# Designing a minibinder for an SprT-like domain

The binder covers a surface of an SprT-like domain-containing protein made of β-strands, their connecting loops and neighboring helices, where aromatic patches lie among many acidic side chains. All structures and binding outcomes here come from computation, and none has been measured experimentally.

Target sequence: MRTEKTVDDLCRKWQTLLRLRDWDIHVELFSAREFSEEDRQGEVFYDISTGQAIIHLLDVDAKLDTPFPYDLEKVLVHELLHLHFAIFEPEKEDSLRHDLWERTVEKMAQVMLRLHRQDNTEDGGR

Starting binder, 91 residues: SLSERERAWVEAWSRMARNLWERYGKETGSGEIREVYERMARRLEEAARGDSITAAERREIAELLERLIRLIREALGEGAKDIRHHPYDLR

Modelled complex:
Amino acid sequence: MRTEKTVDDLCRKWQTLLRLRDWDIHVELFSAREFSEEDRQGEVFYDISTGQAIIHLLDVDAKLDTPFPYDLEKVLVHELLHLHFAIFEPEKEDSLRHDLWERTVEKMAQVMLRLHRQDNTEDGGR
Amino acid sequence: SLSERERAWVEAWSRMARNLWERYGKETGSGEIREVYERMARRLEEAARGDSITAAERREIAELLERLIRLIREALGEGAKDIRHHPYDLR
């Protein structure tokens, strides 16, 4: 079970790894009822000009009716990658490019997290 | 009074809303943007003086921020390209 302090620690870790230390990021857990959409697992609000961001992540204790497992750390990395690459994000009016962008960010988050977790495990084994 | 986590939430949201209003919203001259900001600011001020902030209240304030960002971007176009809201929803 994750706590709010644990989520803060995860955010600071990934801010460092992604070189986002200059961003002022507030991260917090939301219940499913606190999101404006029922199926939301996370979200980020940000402003590049001020370097401010607010990230909400679905509380792991929230029940989801989905065949796919919820991975809070992966969703966090996904949102942080939006900040990292914000200047390249296509406009929403180009819905195809925006959808492809979102898939690319998601794949990057999955790969980075998998490699990070593998490295930590192998460090203990090497 | 609010818990430490509730106060941190209110402070972060107040700072974000005020910065969006000061840097972008005022310049639009839009009464709708002013109304959304003022409603959001009022709800955050009321929450700051209370004993708790409920899930419904946090949802409402989050929806107001979503709306504020959308309206500012619609009004300013390129002038507000730096502000975004990016949801992660199940497909």
């Amino acid at each position: 079970m994750r706590t709010e302090k644990t989520v803060d620690d995860l955010c600071r870790k990934w801010q460092t790894l992604l070189r986002l230390r200059d961003w002022d990021i507030h991260v917090e857990l939301f219940s499913a009822r606190e999101f404006s959409e029922e199926d939301r697992q996370g979200e980020v609000f940000y402003d590049i000009s001020t370097g401010q961001a607010i990230i909400h992540l679905l509380d792991v204790d929230a029940k989801l009716d989905t065949p796919f497992p919820y991975d809070l750390e992966k969703v966090l990395v996904h949102e942080l990658l939006h900040l990292h690459f914000a200047i390249f994000e296509p406009e929403k009016e180009d819905s195809l490019r925006h959808d492809l962008w979102e898939r690319t960010v998601e794949k990057m988050a999955q790969v980075m997290l998998r490699l990070h977790r593998q490295d930590n495990t192998e460090d203990g084994g090497r | 009074s609010l818990s430490e986590r509730e106060r941190a939430w209110v402070e972060a949201w107040s700072r974000m809303a005020r910065n969006l209003w000061e840097r972008y919203g005022k310049e639009t001259g839009s009464g709708e943007i002013r109304e959304v900001y003022e409603r959001m600011a009022r709800r955050l001020e009321e929450a700051a003086r209370g004993d708790s902030i409920t899930a419904a209240e946090r949802r409402e304030i989050a929806e107001l921020l979503e709306r504020l960002i959308r309206l500012i971007r619609e009004a300013l176009g390129e002038g507000a390209k730096d502000i975004r809201h990016h949801p992660y929803d199940l497909r």

Binder helices 1 and 3 lie across the target's strands, including F45 and I54. The binder's C-terminal strand pairs backbone to backbone with the target segment from Q41 to Y46. Each design is compared with the baseline, the best design up to that point, and substitutions always refer to the binder.

## 1. R58H

Introducing R58H greatly improves the binder's predicted grip on the target. In helix 3, arginine forms salt bridges with target E28 and E34. Histidine gives these up, packs against target F30 and E34, and hydrogen-bonds to E34, while binder R5 picks up a salt bridge to E28. The compact ring may suit this partly aromatic patch. R58H becomes the baseline.

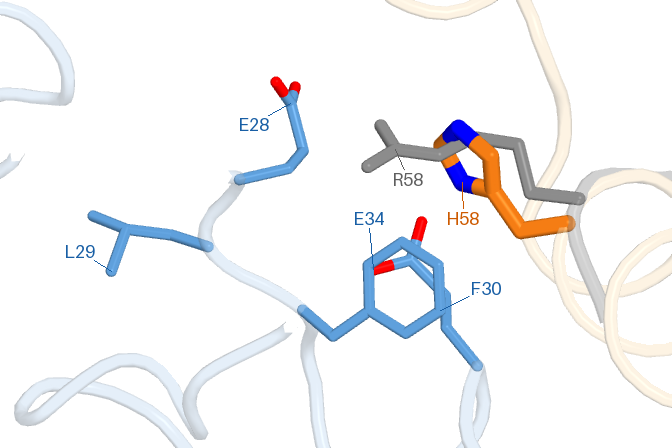
R58H beside target E28, F30 and E34, with the old side chain gray, the new one orange and target residues blue. Here and below, any dashes link polar atoms that lie close in one sampled model; the text follows the consensus of the predictions, so the two can differ.

## 2. R84E/L90M

The R84E/L90M variant is predicted to perform far worse than the baseline, and no reliable complex emerges. In the baseline, strand residue R84 packs against target Y46 and forms a salt bridge with target E89, while L90 rests on target D39 and Q41. Glutamate at 84 plausibly turns attraction into repulsion, although the two substitutions cannot be separated. Neither is kept.

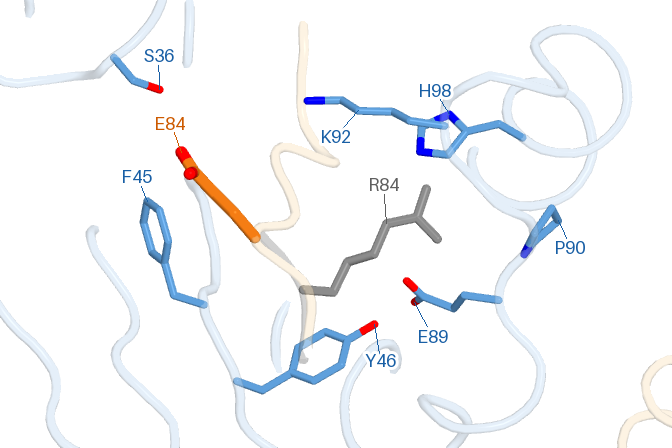
R84E with target Y46, E89 and H98.

## 3. H58R/R84Y

With H58R/R84Y, the modelled complex forms more readily. R58 recovers its salt bridges to target E28 and E34 and also packs against F30. Y84 keeps the backbone hydrogen bond to target Y46, exchanging the E89 salt bridge for packing on E93 and hydrogen bonds to E93 and H98.

This design differs from the start only by R84Y, so tyrosine accounts for the gain over the start, probably by filling the site with a ring that can also hydrogen-bond. Whether restoring R58 helps is unresolved. Both substitutions carry forward.

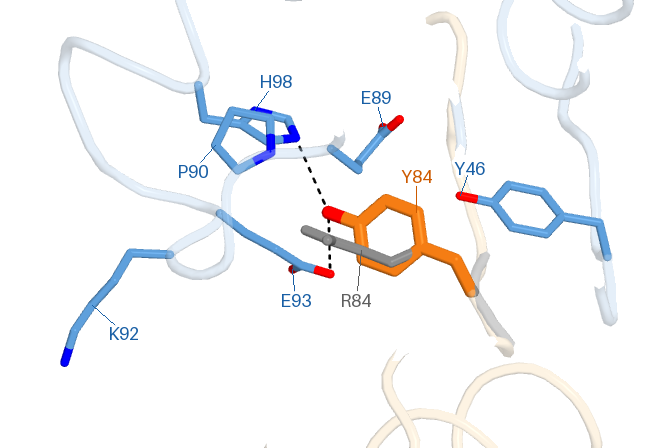
R84Y among target Y46, E89, E93 and H98.

## 4. A55P/L90V

Computed binding shows essentially no change for A55P/L90V. In helix 3, proline keeps alanine's contact with target E34 and adds R33. At the binder's tail, valine preserves leucine's packing on target D39 and Q41 and its backbone hydrogen bond to D39, suggesting that a shorter side chain suffices. The baseline stays.

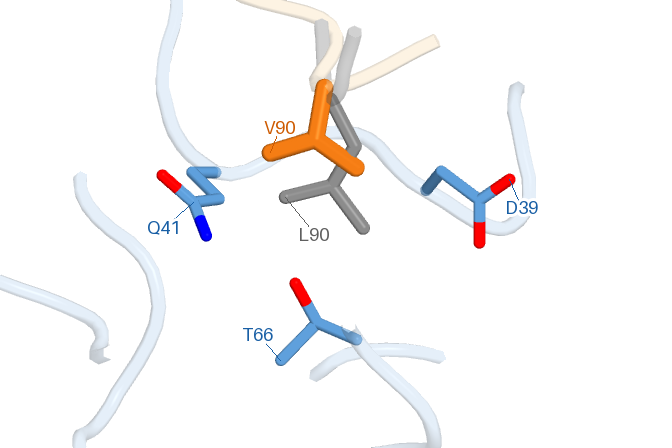
L90V beside target D39 and Q41.

## 5. Y24L

For Y24L, the predicted verdict is much weaker binding, with no dependable placement on the target. Y24, in helix 1, hydrogen-bonds to target D47 and S49. Leucine is shorter and has no hydroxyl, so it cannot make those side-chain bonds. This single substitution suggests that the tyrosine anchors the helix beside the target's loop. Y24 is retained.

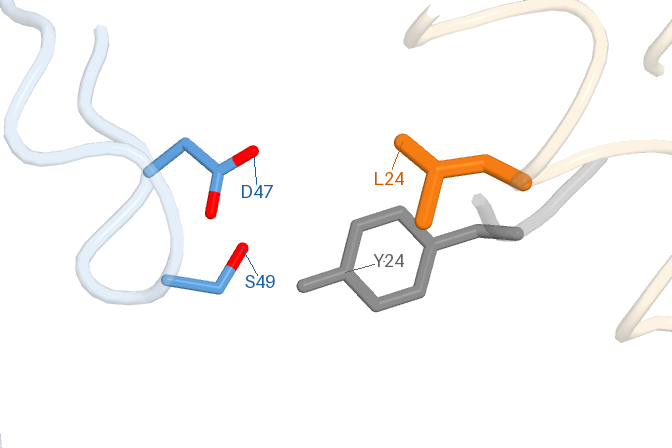
Y24L laid onto the earlier design's pose, near target D47 and S49.

## 6. R23K/R59E

The R23K/R59E variant is expected to bind far less tightly than the baseline. Lysine at 23 keeps arginine's hydrogen bond to target S49. In helix 3, however, R59 hydrogen-bonds to the backbone of target R33, F35 and S36, whereas glutamate only packs against E34. Losing those donors and placing an acid beside another acid is the likelier cause, though R59E is not tested alone. The pair is dropped.

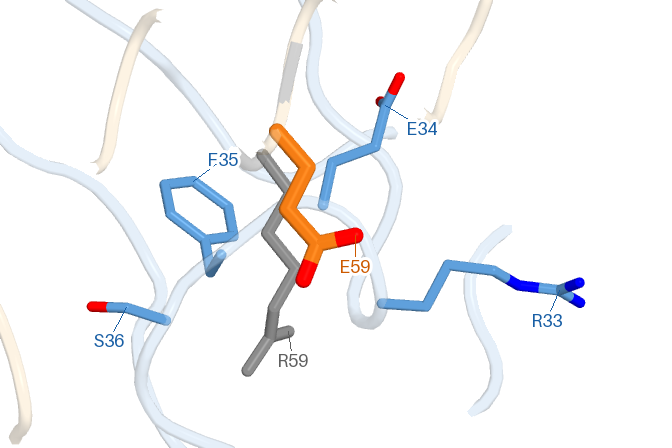
R59E against target R33, E34, F35 and S36.

## 7. D89S

Adding D89S leaves the predicted grip about the same. Near the end of the binder's strand, aspartate packs against target R40 and forms a salt bridge with it. Serine loses both and touches target D39 instead. The salt bridge appears dispensable, perhaps because water competes for charges at the edge of an interface. The baseline is unchanged.

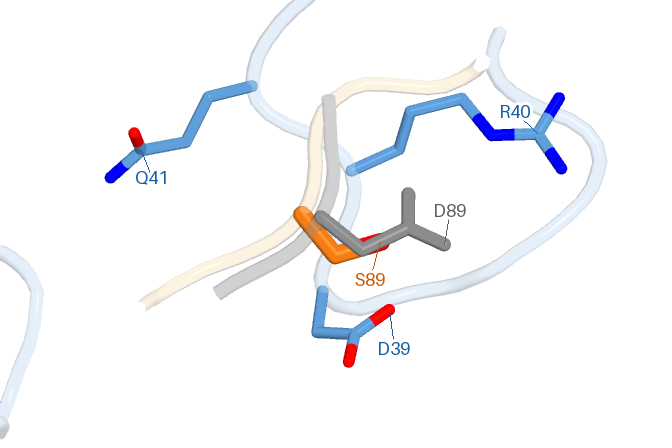
D89S near target D39 and R40.

## 8. R5K/I69L

In the model, R5K/I69L fares far worse against the target, and the binder moves to a different site. In the baseline, R5 of helix 1 forms salt bridges with target E4, D8 and E28, and I69 of helix 3 packs on target F45. Now K5 lies against target R114 and L115, and L69 against target H84, F85 and F88.

Lysine lacks arginine's broad hydrogen-bonding group, and leucine branches differently from isoleucine. Either difference could unsettle the original fit. Neither substitution is adopted.

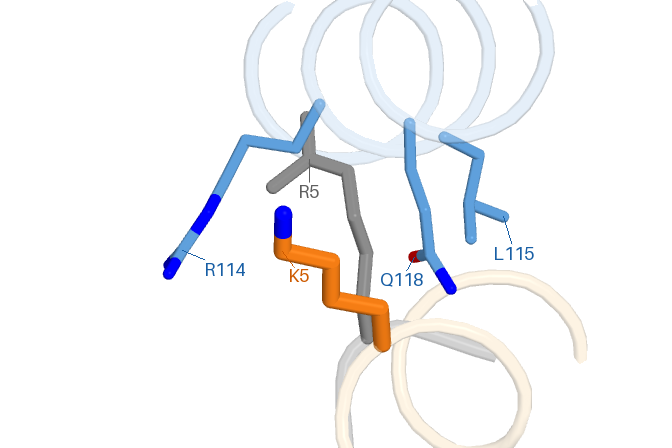
R5K near target R114 and L115, with the old binder laid onto the new pose.

## 9. P87N/D89Q

After P87N/D89Q, the complex is predicted to form about as readily as before. Asparagine packs against target R40, as proline does. Glutamine gives up the R40 salt bridge, hydrogen-bonds to target E37 and touches D39. As with D89S, binder position 89 seems not to need a charge. The baseline stands.

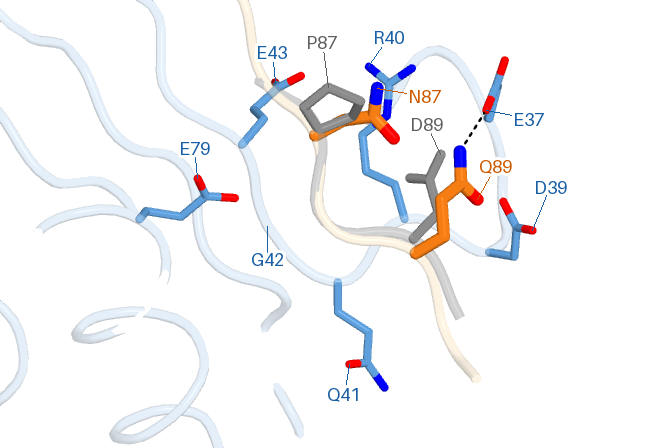
P87N/D89Q with target E37, D39 and R40.

## 10. A8K/Y24K

Predicted binding falls sharply for A8K/Y24K, and the binder finds no trustworthy position. In the baseline, binder A8 only grazes target H26, while Y24 hydrogen-bonds to target D47 and S49. Lysine could in principle pair with D47, but it lacks tyrosine's rigid ring. Given Y24L, position 24 is the stronger suspect, although A8K may contribute. Both are discarded.

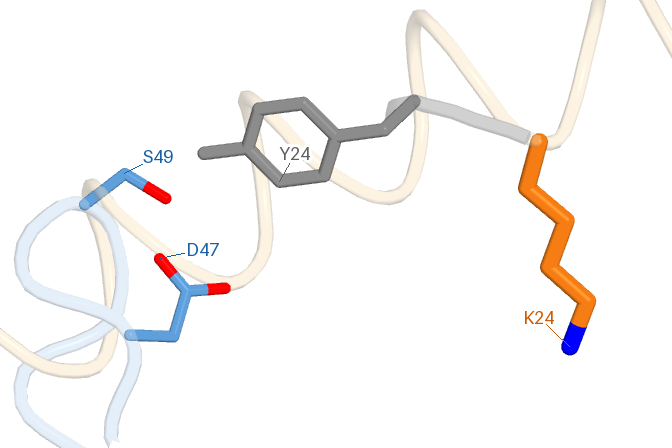
Y24K laid onto the earlier design's pose, beside target D47 and S49.

## 11. L20A

The computed verdict on L20A is a large loss of binding. Leucine, in helix 1, makes only marginal contact with target D47, and alanine makes no consistent contact. That small difference does not explain the result. Binder A12 and M16 also lose backbone hydrogen bonds to target Q52, and R5 loses its E28 salt bridge, so L20 may support the helix's position. Leucine stays.

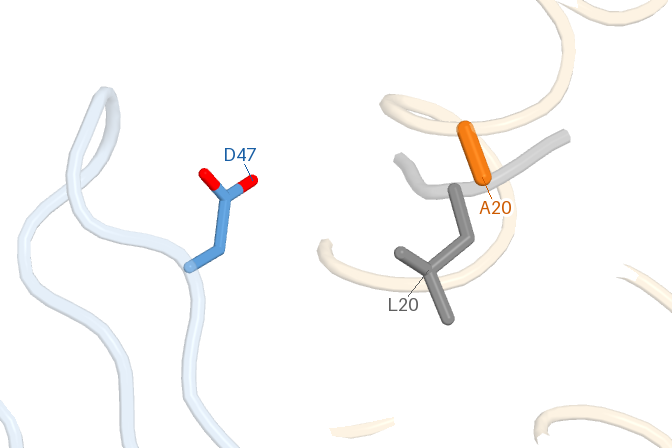
L20A near target D47.

## 12. W9L/H86I

The modelled complex with W9L/H86I is tighter than the baseline's. In helix 1, leucine keeps tryptophan's contacts with target H26 and E28, and nearby binder W13 gains packing on target F30 and a hydrogen bond to H56. In the strand, isoleucine gives up histidine's hydrogen bonds to target H82 and E102. It packs against target V44, Y46, H82 and E89 and preserves the backbone bond to V44.

A branched hydrophobic residue plausibly suits both the strand and this pocket, but the gain belongs to the pair. Both substitutions enter the baseline.

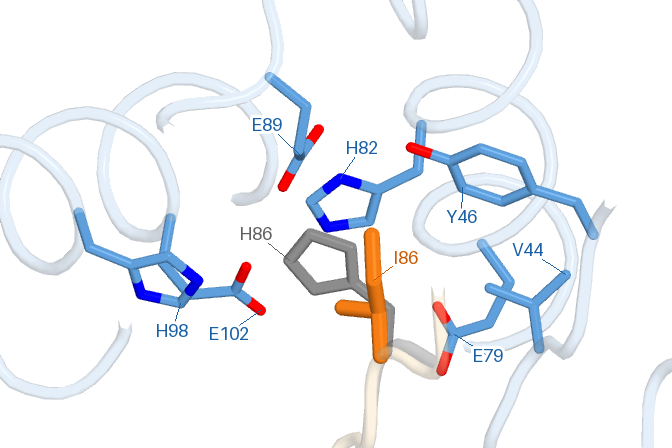
H86I among target V44, Y46, H82, E89 and E102.

## 13. Y24R/Y84R

Placing Y24R/Y84R on the baseline greatly loosens its predicted grip, leaving no credible binding arrangement. The substitutions remove one tyrosine that hydrogen-bonds to target D47 and S49 and another that packs on target Y46, E89 and E93. Earlier designs adopt a defined pose with R84, so Y24R is the more probable reason the pose is lost. Both tyrosines remain.

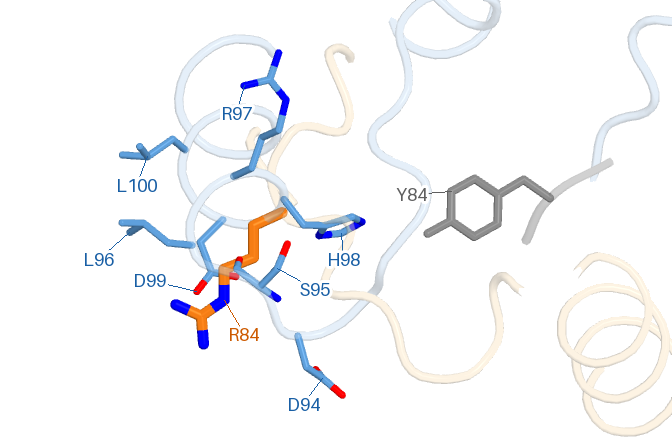
Y84R laid onto the earlier design's pose, with target residues D94 through L100.

## 14. A12I/L90V

The A12I/L90V variant performs on par with the baseline in the prediction. Isoleucine packs on target H26 and I54, as alanine does, but the backbone hydrogen bonds from binder positions 12 and 16 to target Q52 disappear. Any benefit from extra bulk may be offset by those losses. V90 again preserves leucine's contacts with target D39 and Q41. Neither is carried forward.

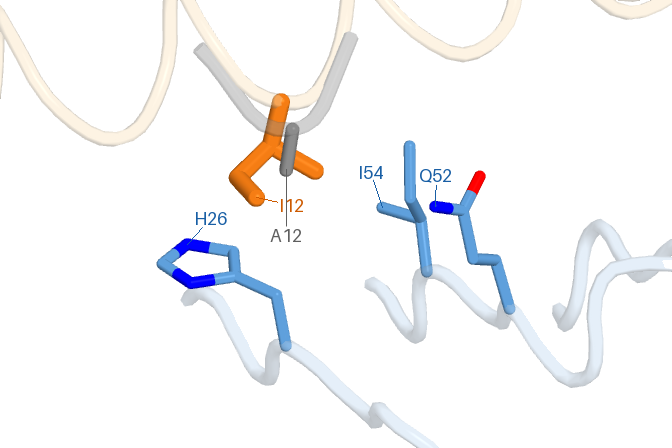
A12I beside target H26, Q52 and I54.

## 15. Y24K/I86Y

With Y24K/I86Y, the complex is expected to form far less readily, and its geometry cannot be assigned with confidence. Lysine again displaces the tyrosine that bonds to target D47 and S49. A tyrosine at 86 might crowd the pocket between target V44, Y46 and H82, but replacing Y24 could explain the result alone. The baseline is kept.

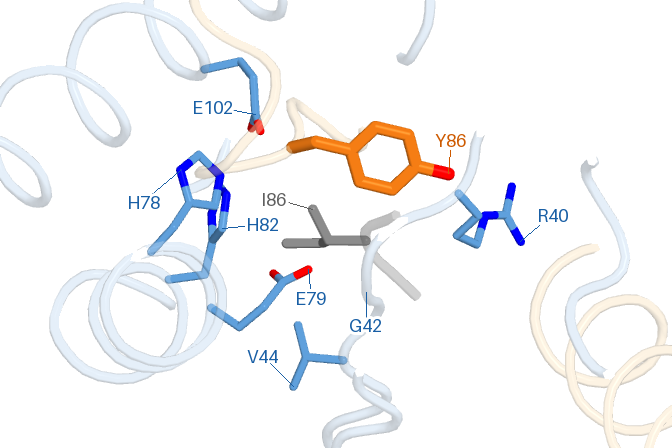
I86Y laid onto the earlier design's pose, near target V44, H82 and E102.

## 16. I86L

I86L brings no appreciable change in computed binding. Leucine reproduces isoleucine's packing on target V44, Y46, H82 and E89, along with the backbone hydrogen bond to V44. The pocket appears to accept either branching pattern in an aliphatic side chain of this size. I86 stays.

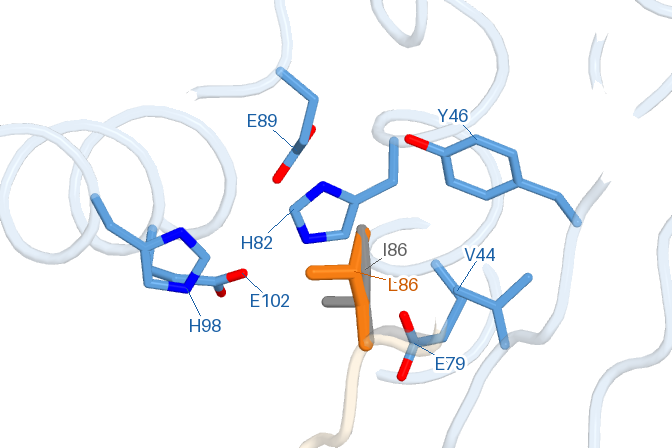
I86L among target V44, Y46, H82 and E89.

## What the predictions favor

Design 12 is the best overall. It carries W9L/R84Y/H86I relative to the start, is predicted to bind far better, and has a confidently modelled interface.

Final binder: SLSERERALVEAWSRMARNLWERYGKETGSGEIREVYERMARRLEEAARGDSITAAERREIAELLERLIRLIREALGEGAKDIYHIPYDLR

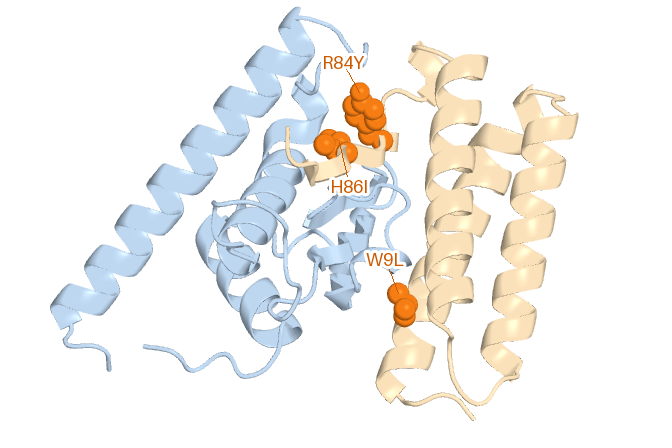
The whole final complex, with the target pale blue, the binder pale orange and side chains that differ from the start as orange spheres.

The predictions favor a binder strand paired with the target's backbone, with tyrosine at binder position 84 against target Y46 and isoleucine or leucine at 86 against V44 and H82. Binder Y88 contacts target V75, H78 and E106, though it is never varied. Positions 87, 89 and 90 tolerate the modest changes described above.

In helix 1, the predictions favor keeping Y24 for target D47 and S49, since every design that replaces it loses a reliable pose, and keeping L20 despite its slight contact. Leucine serves at binder position 9, while W13 and M16 cover the patch around target I54. In helix 3, arginine or histidine suits position 58 beside target F30 and E34, and R59 supplies hydrogen bonds to the adjacent backbone.

The changes to avoid are replacing Y24, shrinking L20 to alanine and, on evidence from paired substitutions, putting acids at binder positions 59 or 84 or making the seemingly conservative R5K/I69L swap.